Scientist: The target is a YscE family needle protein of the type III secretion system, from Tibeticola: MHPTIDLPAQATQPGPTSVTTASDIPKLIAALEGCLHPRAQRLRACLEREPQGAELERVRIEVLGLLTLSFGRREALRRLE

The starting antibody Fv, numbered sequentially along each chain, is: VH: EVQLVESGGGLVQPGGSLRLSCAASGFTFSDYTTHWVRQAPGKGLEWVGWIRPSSGSTDYADSVKGRFTISADTSKNTAYLQMNSLRAEDTAVYYCARGDEGLDYWGQGTLVTVSS VL: DIQMTQSPSSLSASVGDRVTITCRASQDIYGLLAWYQQKPGKAPKLLIYSADRLESGVPSRFSGSGSGTDFTLTISSLQPEDFATYYCQQVWEEPYTFGQGTKVEIK

In silico complex, binder last:
């Protein structure tokens, strides 16, 4: 059971989710679909090895950065929703 | 070897126009965004805009919107910055840079001087 | 637009010193921060991306940290070639703004 006690006051502003767990890995992989940037394949391979904890969060930040600089913020958020 | 080379800088009068080129080599140009960043003499870095060559999508800083246009010719691996209605405050060294998770490769810059 | 504020604007340090430069964003940038080094007459060089990832070929004495709005670049033992101006940049939303720069000078 994950903690749900602190319901986030999710800002109306678009942004990534506050906590990354292993259940997010398929969504992160799907977000890289159609991304031609060479780093996308490496990040996909990294996610397939199921990183955990702090390393998964760092990989999530790298995915977000790649998508933002490849497509812009709006499309990056759409892919990660 | 990844390389970006700017060209086309020079002296131009206020209200004039100038077109800069950014020739890329050593990587698949259409896989990356290309950014233009400028630096006025003795000042900091200012992001100007970017292009995604694969789609032609662009965006610009407010200070240059409507005056500057970024384009790309993927067959020549070259991005362009068309600068119109130039003002004295546009005087700067103009860099192009490759977008990755940051701007990982930069050209050496080309100087644009806007002066009467 | 997201404002990026660096502190300090300049500093003097000796070879071997630990140097810390901070960068504050006017809003959350979700870890999408890069650090650059620029020497006079040269183009900037990427040091750190995604707040704490070291760019290939950058010496390990450079490190980045931070989250939310507050970020730090640390040089653990300053070397002669590290005297330069350092810039942060947010890459979360256009325009991808830079901090005003921090000049690191020899004491």
């Amino acid at each position: 059971m994950h903690p749900t006690i602190d319901l986030p006051a999710q800002a109306t502003q678009p942004g990534p989710t506050s906590v990354t767990t292993a259940s997010d890995i398929p969504k992160l992989i799907a977000a890289l679909e159609g991304c031609l940037h060479p780093r996308a394949q490496r990040l996909r391979a990294c996610l397939e090895r199921e990183p955990q904890g702090a390393e998964l969060e760092r990989v999530r930040i790298e995915v977000l950065g790649l998508l933002t600089l490849s497509f812009g913020r709006r499309e990056a958020l759409r892919r990660l929703e | 070897e990844v390389q970006l080379v700017e060209s086309g800088g020079g002296l131009v009068q206020p209200g004039g126009s100038l077109r800069l080129s950014c020739a890329a080599s050593g990587f698949t140009f259409s896989d990356y965004t290309t950014h233009w960043v400028r630096q006025a003499p003795g000042k900091g870095l200012e992001w100007v805009g970017w292009i995604r060559p694969s789609s032609g999508s662009t965006d610009y800083a407010d200070s240059v919107k409507g005056r500057f246009t970024i384009s790309a010719d993927t067959s020549k691996n070259t991005a362009y910055l068309q600068m119109n209605s130039l003002r004295a405050e546009d005087t700067a060294v103009y860099y192009c840079a490759r977008g990755d998770e940051g701007l990982d490769y930069w050209g050496q810059g080309t100087l644009v001087t806007v002066s009467s | 637009d997201i404002q990026m504020t660096q502190s300090p604007s300049s500093l003097s340090a000796s070879v071997g010193d630990r140097v810390t430069i901070t960068c504050r964003a006017s809003q959350d940038i979700y870890g999408l921060l890069a650090w650059y080094q620029q020497k006079p007459g040269k183009a900037p060089k990427l040091l750190i991306y995604s707040a704490d990832r070291l760019e290939s070929g950058v010496p390990s004495r450079f490190s980045g940290s931070g989250s939310g709005t507050d970020f730090t670049l640390t040089i653990s033992s300053l070397q002669p070639e590290d005297f330069a101006t350092y810039y942060c940049q947010q890459v979360w939303e256009e325009p991808y703004t830079f901090g005003q720069g921090t000049k690191v000078e020899i004491k």

Where does it sit?

Colleague: Mainly on the target's helical stretch from Arg58 to Leu77, and on its His37, Pro38 and Arg39. All structures and binding effects here are computed, not measured, and may be mistaken.

Scientist: Light-chain glycine 31, in CDR-L1, grazes target Ile61. What happens to affinity if it becomes serine?

Colleague: Predicted affinity falls sharply, and no reliable pose emerges. The loop may need glycine's small size or backbone freedom.

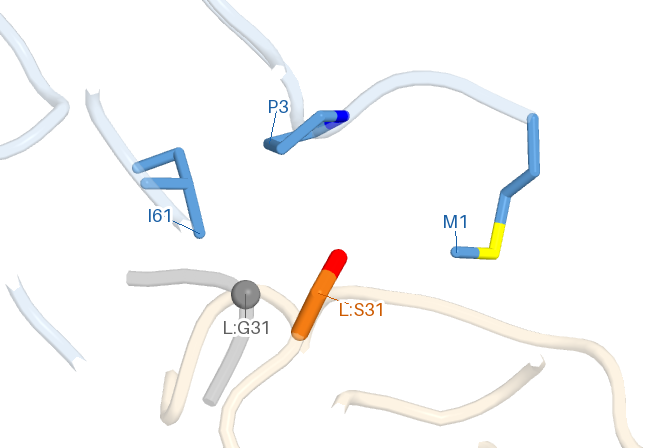
Light-chain glycine 31 to serine, with target Met1, Pro3 and Ile61; old side chains are gray, new ones orange and target residues blue. In every panel, a dashed line is a polar contact in that particular model; a bond that most other predictions lack is treated as absent in the text.

Scientist: Light-chain glutamate 94, in CDR-L3, only brushes target Gly72 and Arg73. Up, down or flat for binding with lysine there?

Colleague: Up, in the prediction, so this becomes the template. Lysine makes no lasting contact, but light-chain Val91 gains a backbone hydrogen bond to target Thr68, and light-chain Trp92 packs against that threonine. The benefit may come indirectly, from the loop settling.

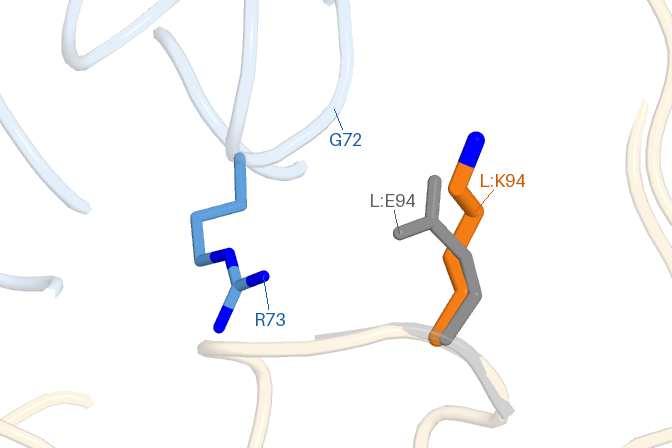
Light-chain glutamate 94 to lysine, with target Gly72 and Arg73.

Scientist: Besides that bond, Val91 rests against target Leu69. Is light-chain valine 91 to tyrosine beneficial?

Colleague: No, it is predicted to be very detrimental. Tyrosine touches target Gly65 and Leu69, but both new Thr68 contacts disappear. Its bulk probably pushes the loop off the helix.

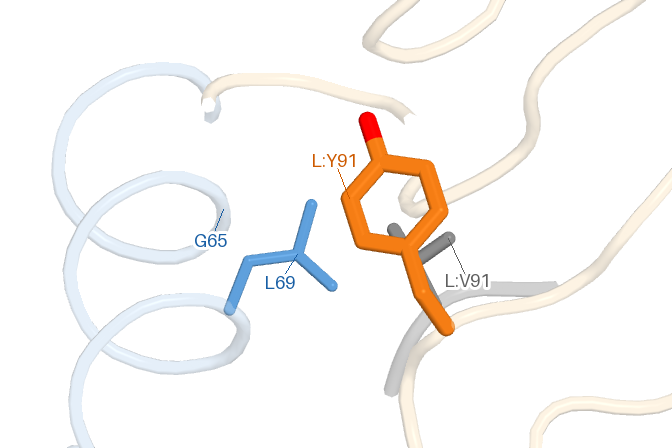
Light-chain valine 91 to tyrosine, with target Gly65 and Leu69.

Scientist: Light-chain tyrosine 49, in the framework, hydrogen-bonds to target Arg39 and lies against Glu62. What does glutamate there do to affinity?

Colleague: Modelled affinity drops steeply. A salt bridge to Arg39 forms, but the Glu62 packing goes, as do those Thr68 contacts and heavy-chain Trp50's contact with target Gly72. Losing the ring and placing a like charge near Glu62 may outweigh the bridge.

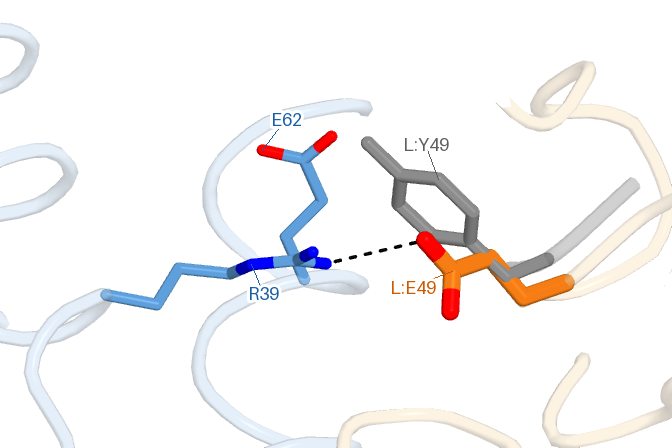
Light-chain tyrosine 49 to glutamate, with target Arg39 and Glu62.

Scientist: Light-chain glutamate 93, in CDR-L3, forms a salt bridge with target Arg73. Is binding up, down or flat with tyrosine?

Colleague: Far down, by prediction, with no dependable pose. Tyrosine cannot supply the negative charge, which suggests that this pairing matters.

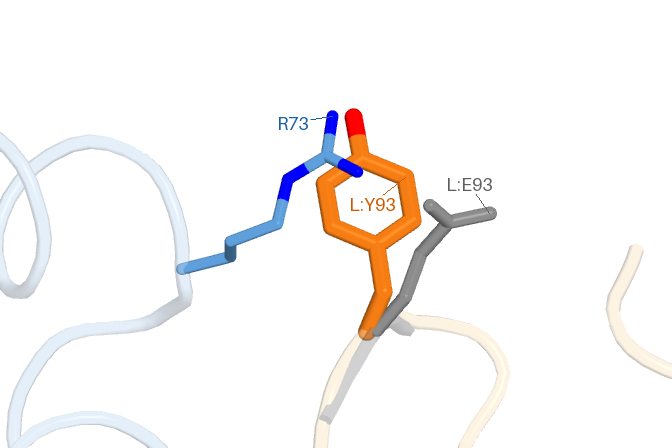
Light-chain glutamate 93 to tyrosine, laid onto the earlier design's pose, with target Arg73.

Scientist: Heavy-chain glycine 99, in CDR-H3, hardly reaches target His37. Does mutation to threonine help?

Colleague: Yes, it is predicted to help, and the template takes it. Thr99 makes a backbone hydrogen bond to His37 and packs against target Leu69 and Ser70, probably filling a gap. Heavy-chain Thr33 shifts its hydrogen bond from the Leu69 backbone to Ser70's, and heavy-chain His35 takes over at Leu69. Light-chain Asp52 also pairs with target Arg58.

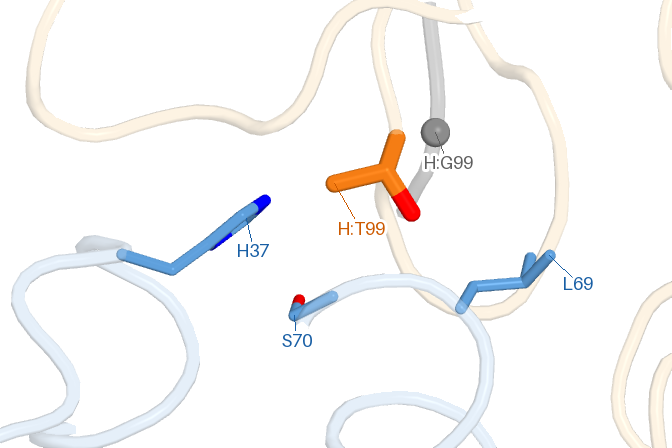
Heavy-chain glycine 99 to threonine, with target His37, Leu69 and Ser70.

Scientist: Light-chain arginine 53, in CDR-L2, bridges to target Glu62 but sits near Arg58. What happens to affinity with asparagine?

Colleague: Computed affinity holds steady, so the template keeps arginine. Asparagine touches both residues, and losing an attraction and a repulsion together may cancel out.

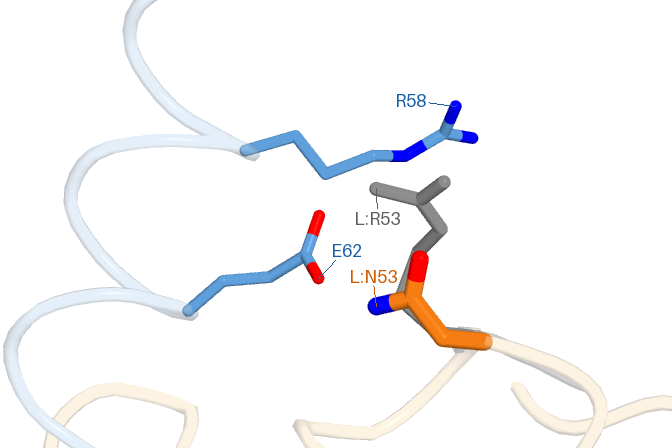
Light-chain arginine 53 to asparagine, with target Arg58 and Glu62.

Scientist: Back to light-chain valine 91, against target Thr68 and Leu69. Up, down or flat with leucine?

Colleague: Predicted binding is far down, without a trustworthy pose. Both larger replacements fare badly, so the space seems sized for valine.

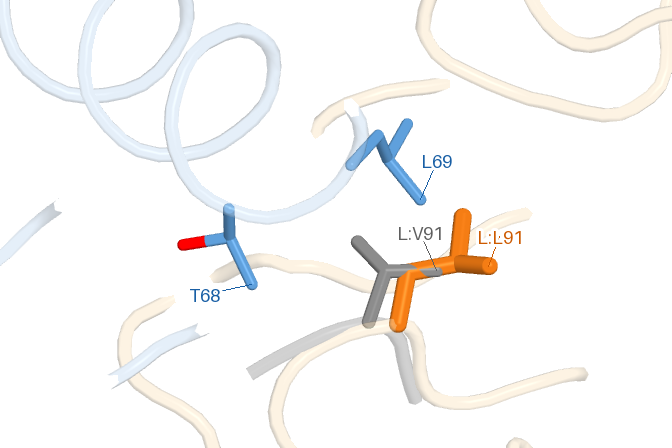
Light-chain valine 91 to leucine, with target Thr68 and Leu69.

Scientist: Light-chain tyrosine 96, in CDR-L3, hydrogen-bonds to the target's Thr68 backbone and packs against Leu69. Is histidine beneficial?

Colleague: No, it is expected to do great harm, and the pose becomes uncertain. Shorter and more polar, histidine probably can neither reach that backbone nor cover the leucine as well.

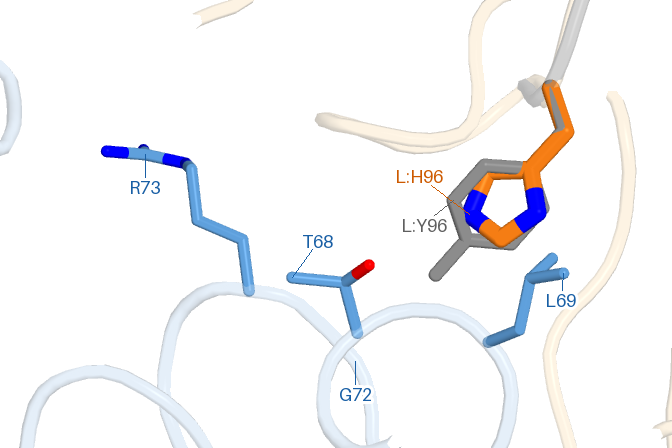
Light-chain tyrosine 96 to histidine, laid onto the earlier design's pose, with target Thr68, Leu69, Gly72 and Arg73.

Scientist: Light-chain serine 50, in CDR-L2, skims target Ile61 and Glu62. How does affinity respond to tyrosine?

Colleague: It falls a long way in the model. The ring packs against both and target Gly65, but heavy-chain Glu101 loses its packing on target Glu62 and Leu66, and heavy-chain Thr33 its packing on Ser70. The ring may wedge the heavy chain away.

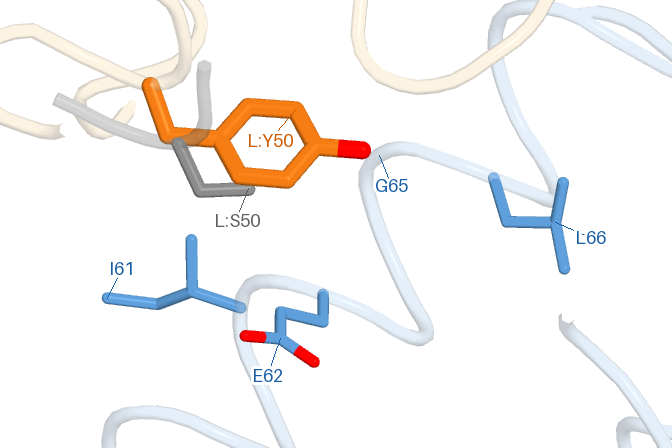
Light-chain serine 50 to tyrosine, with target Ile61, Glu62, Gly65 and Leu66.

Scientist: Heavy-chain glutamate 101, in CDR-H3, bridges to target Arg39 and touches Leu66 and the like-charged Glu62. Up, down or flat with leucine?

Colleague: Predicted binding is up, making this the template. Leucine keeps all three neighbours and adds target Gly65. Heavy-chain Asp31 and Asp100 gain hydrogen bonds to target His37, though light-chain Asp52 loses its bridge to Arg58. Removing repulsion and adding nonpolar packing apparently outweigh the lost salt bridges.

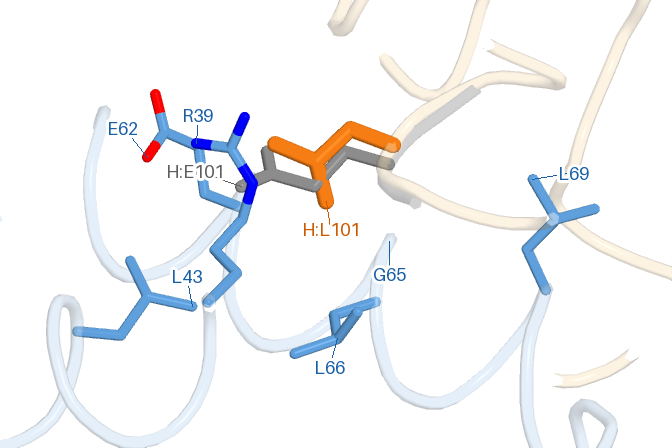
Heavy-chain glutamate 101 to leucine, with target Arg39, Leu43, Glu62, Gly65, Leu66 and Leu69.

Scientist: Heavy-chain threonine 33, in CDR-H1, touches target Ser70 and bonds to its backbone. Is asparagine an advantage?

Colleague: No, it is inconsequential in the prediction, and threonine stays. Asparagine bonds to the target's Leu69 backbone as well, but heavy-chain His35 lets go of Leu69, and heavy-chain Asp31 loses its bond to His37. It looks like an even trade.

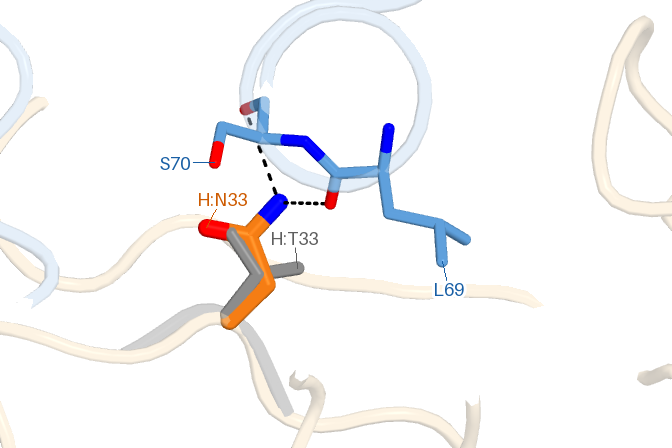
Heavy-chain threonine 33 to asparagine, the old binder laid onto the new pose, with target Leu69 and Ser70.

Scientist: Heavy-chain serine 54, in CDR-H2, scarcely meets target Leu36. What happens to affinity with proline?

Colleague: Modelled affinity holds steady, and the template is unchanged. Proline has no persistent contact, and heavy-chain Arg52 loses its bond to the target's Ser70 backbone, seemingly at little cost.

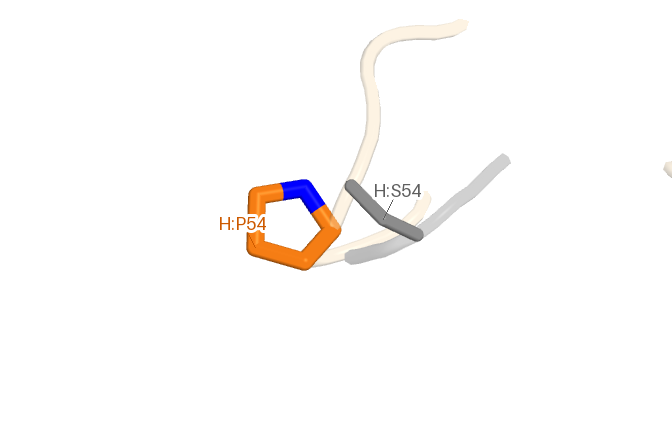
Heavy-chain serine 54 to proline, the old binder laid onto the new pose, with no target residue close enough to draw.

Scientist: Light-chain tyrosine 30, in CDR-L1, leans on target Pro16. Up, down or flat with proline?

Colleague: Flat, as computed, so tyrosine remains. Proline touches target Leu64 instead, while light-chain Trp92 loses target Pro16 and Leu77. These edge contacts appear exchangeable.

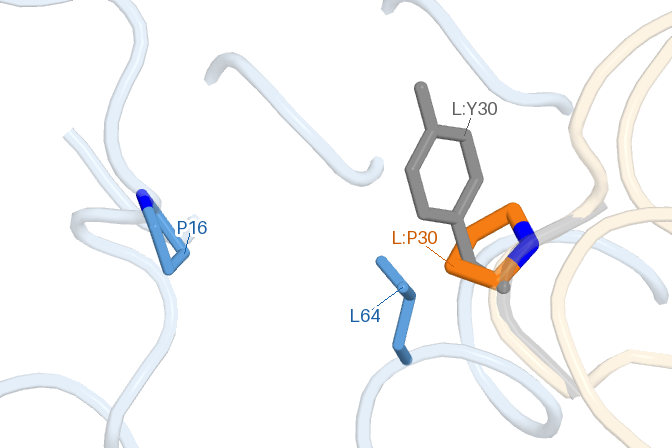
Light-chain tyrosine 30 to proline, with target Pro16 and Leu64.

Scientist: Heavy-chain aspartate 100, in CDR-H3, hydrogen-bonds to target His37 and bridges to Arg39. Is tyrosine beneficial?

Colleague: No, the predicted harm is large. Tyrosine touches both and hydrogen-bonds to Arg39, but the salt bridge and His37 bond vanish. Heavy-chain His35, Trp50 and Thr99 also lose packing around target Leu69 and Ser70. A compact acid seems to suit this spot.

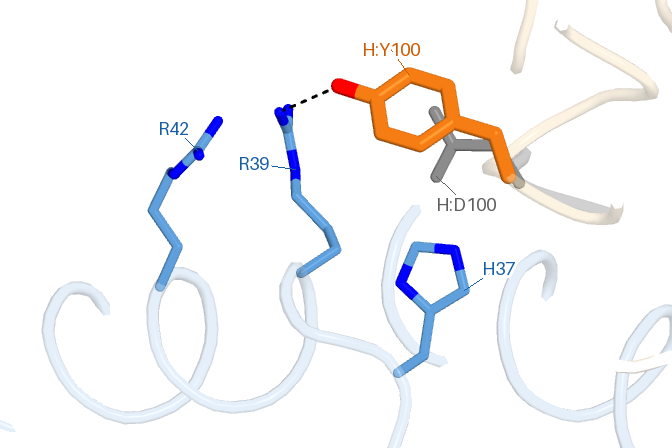
Heavy-chain aspartate 100 to tyrosine, with target His37, Arg39 and Arg42.

Scientist: Light-chain tyrosine 49 now only grazes target Arg39 and Glu62. What does phenylalanine do to affinity?

Colleague: Predicted affinity barely moves, and the template keeps tyrosine. Phenylalanine grazes the same pair. The hydroxyl looks dispensable here, while the glutamate design suggests a neutral ring is preferred.

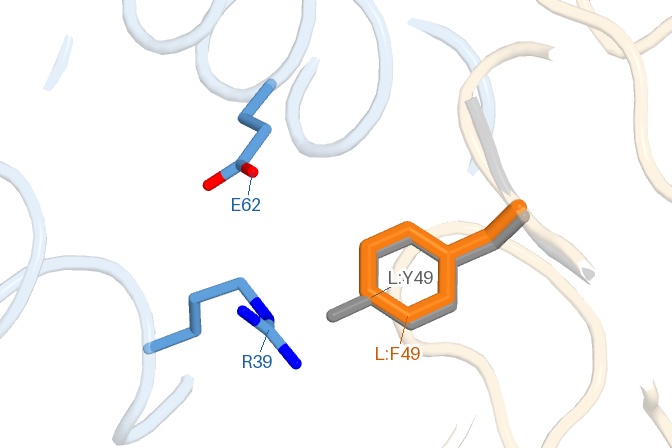
Light-chain tyrosine 49 to phenylalanine, with target Arg39 and Glu62.

Scientist: Heavy-chain arginine 52, in CDR-H2, bonds to the target's Ser70 backbone and packs against Phe71. Up, down or flat with methionine?

Colleague: Flat, in the model, so arginine stays. Methionine gives up the bond but still lies against Phe71, so a long side chain may suffice.

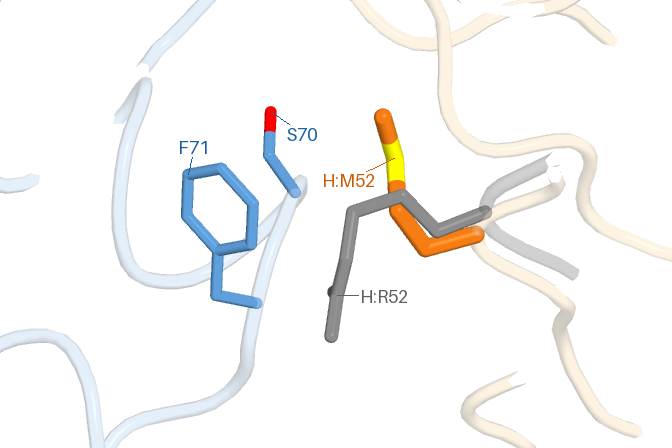
Heavy-chain arginine 52 to methionine, with target Ser70 and Phe71.

Scientist: Which design comes out best?

Colleague: The one combining light-chain glutamate 94 to lysine, heavy-chain glycine 99 to threonine and heavy-chain glutamate 101 to leucine. It is predicted to bind far better than the start, with a confidently modelled interface: VH: EVQLVESGGGLVQPGGSLRLSCAASGFTFSDYTTHWVRQAPGKGLEWVGWIRPSSGSTDYADSVKGRFTISADTSKNTAYLQMNSLRAEDTAVYYCARTDLGLDYWGQGTLVTVSS VL: DIQMTQSPSSLSASVGDRVTITCRASQDIYGLLAWYQQKPGKAPKLLIYSADRLESGVPSRFSGSGSGTDFTLTISSLQPEDFATYYCQQVWEKPYTFGQGTKVEIK

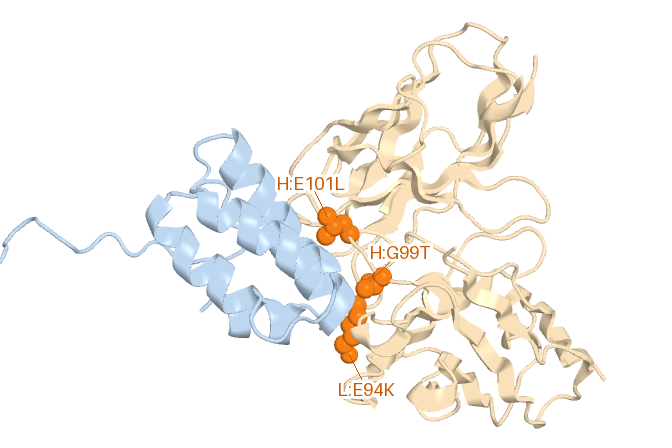
The whole final complex, target pale blue and binder pale orange, with side chains that differ from the start as orange spheres.

Scientist: So what does this target want from a binder?

Colleague: The predictions favor a close fit around target Thr68, Leu69 and Ser70, with hydrogen bonds to their backbone. Light-chain Val91 and Tyr96 and heavy-chain Thr99 carry that fit, helped by heavy-chain Thr33 and His35 and light-chain Trp92. They favor acids at heavy-chain 100 and light-chain 93, facing target Arg39 and Arg73, but leucine at heavy-chain 101, beside target Glu62 and Leu66. Lysine does better than glutamate at light-chain 94, and light-chain 49 suits an aromatic ring.

Light-chain 30 and 53 and heavy-chain 33, 52 and 54 tolerate the replacements tried. The predictions argue against enlarging light-chain Gly31, Ser50 or Val91, shortening light-chain Tyr96, trading either anchoring acid for tyrosine, or putting negative charge beside target Glu62.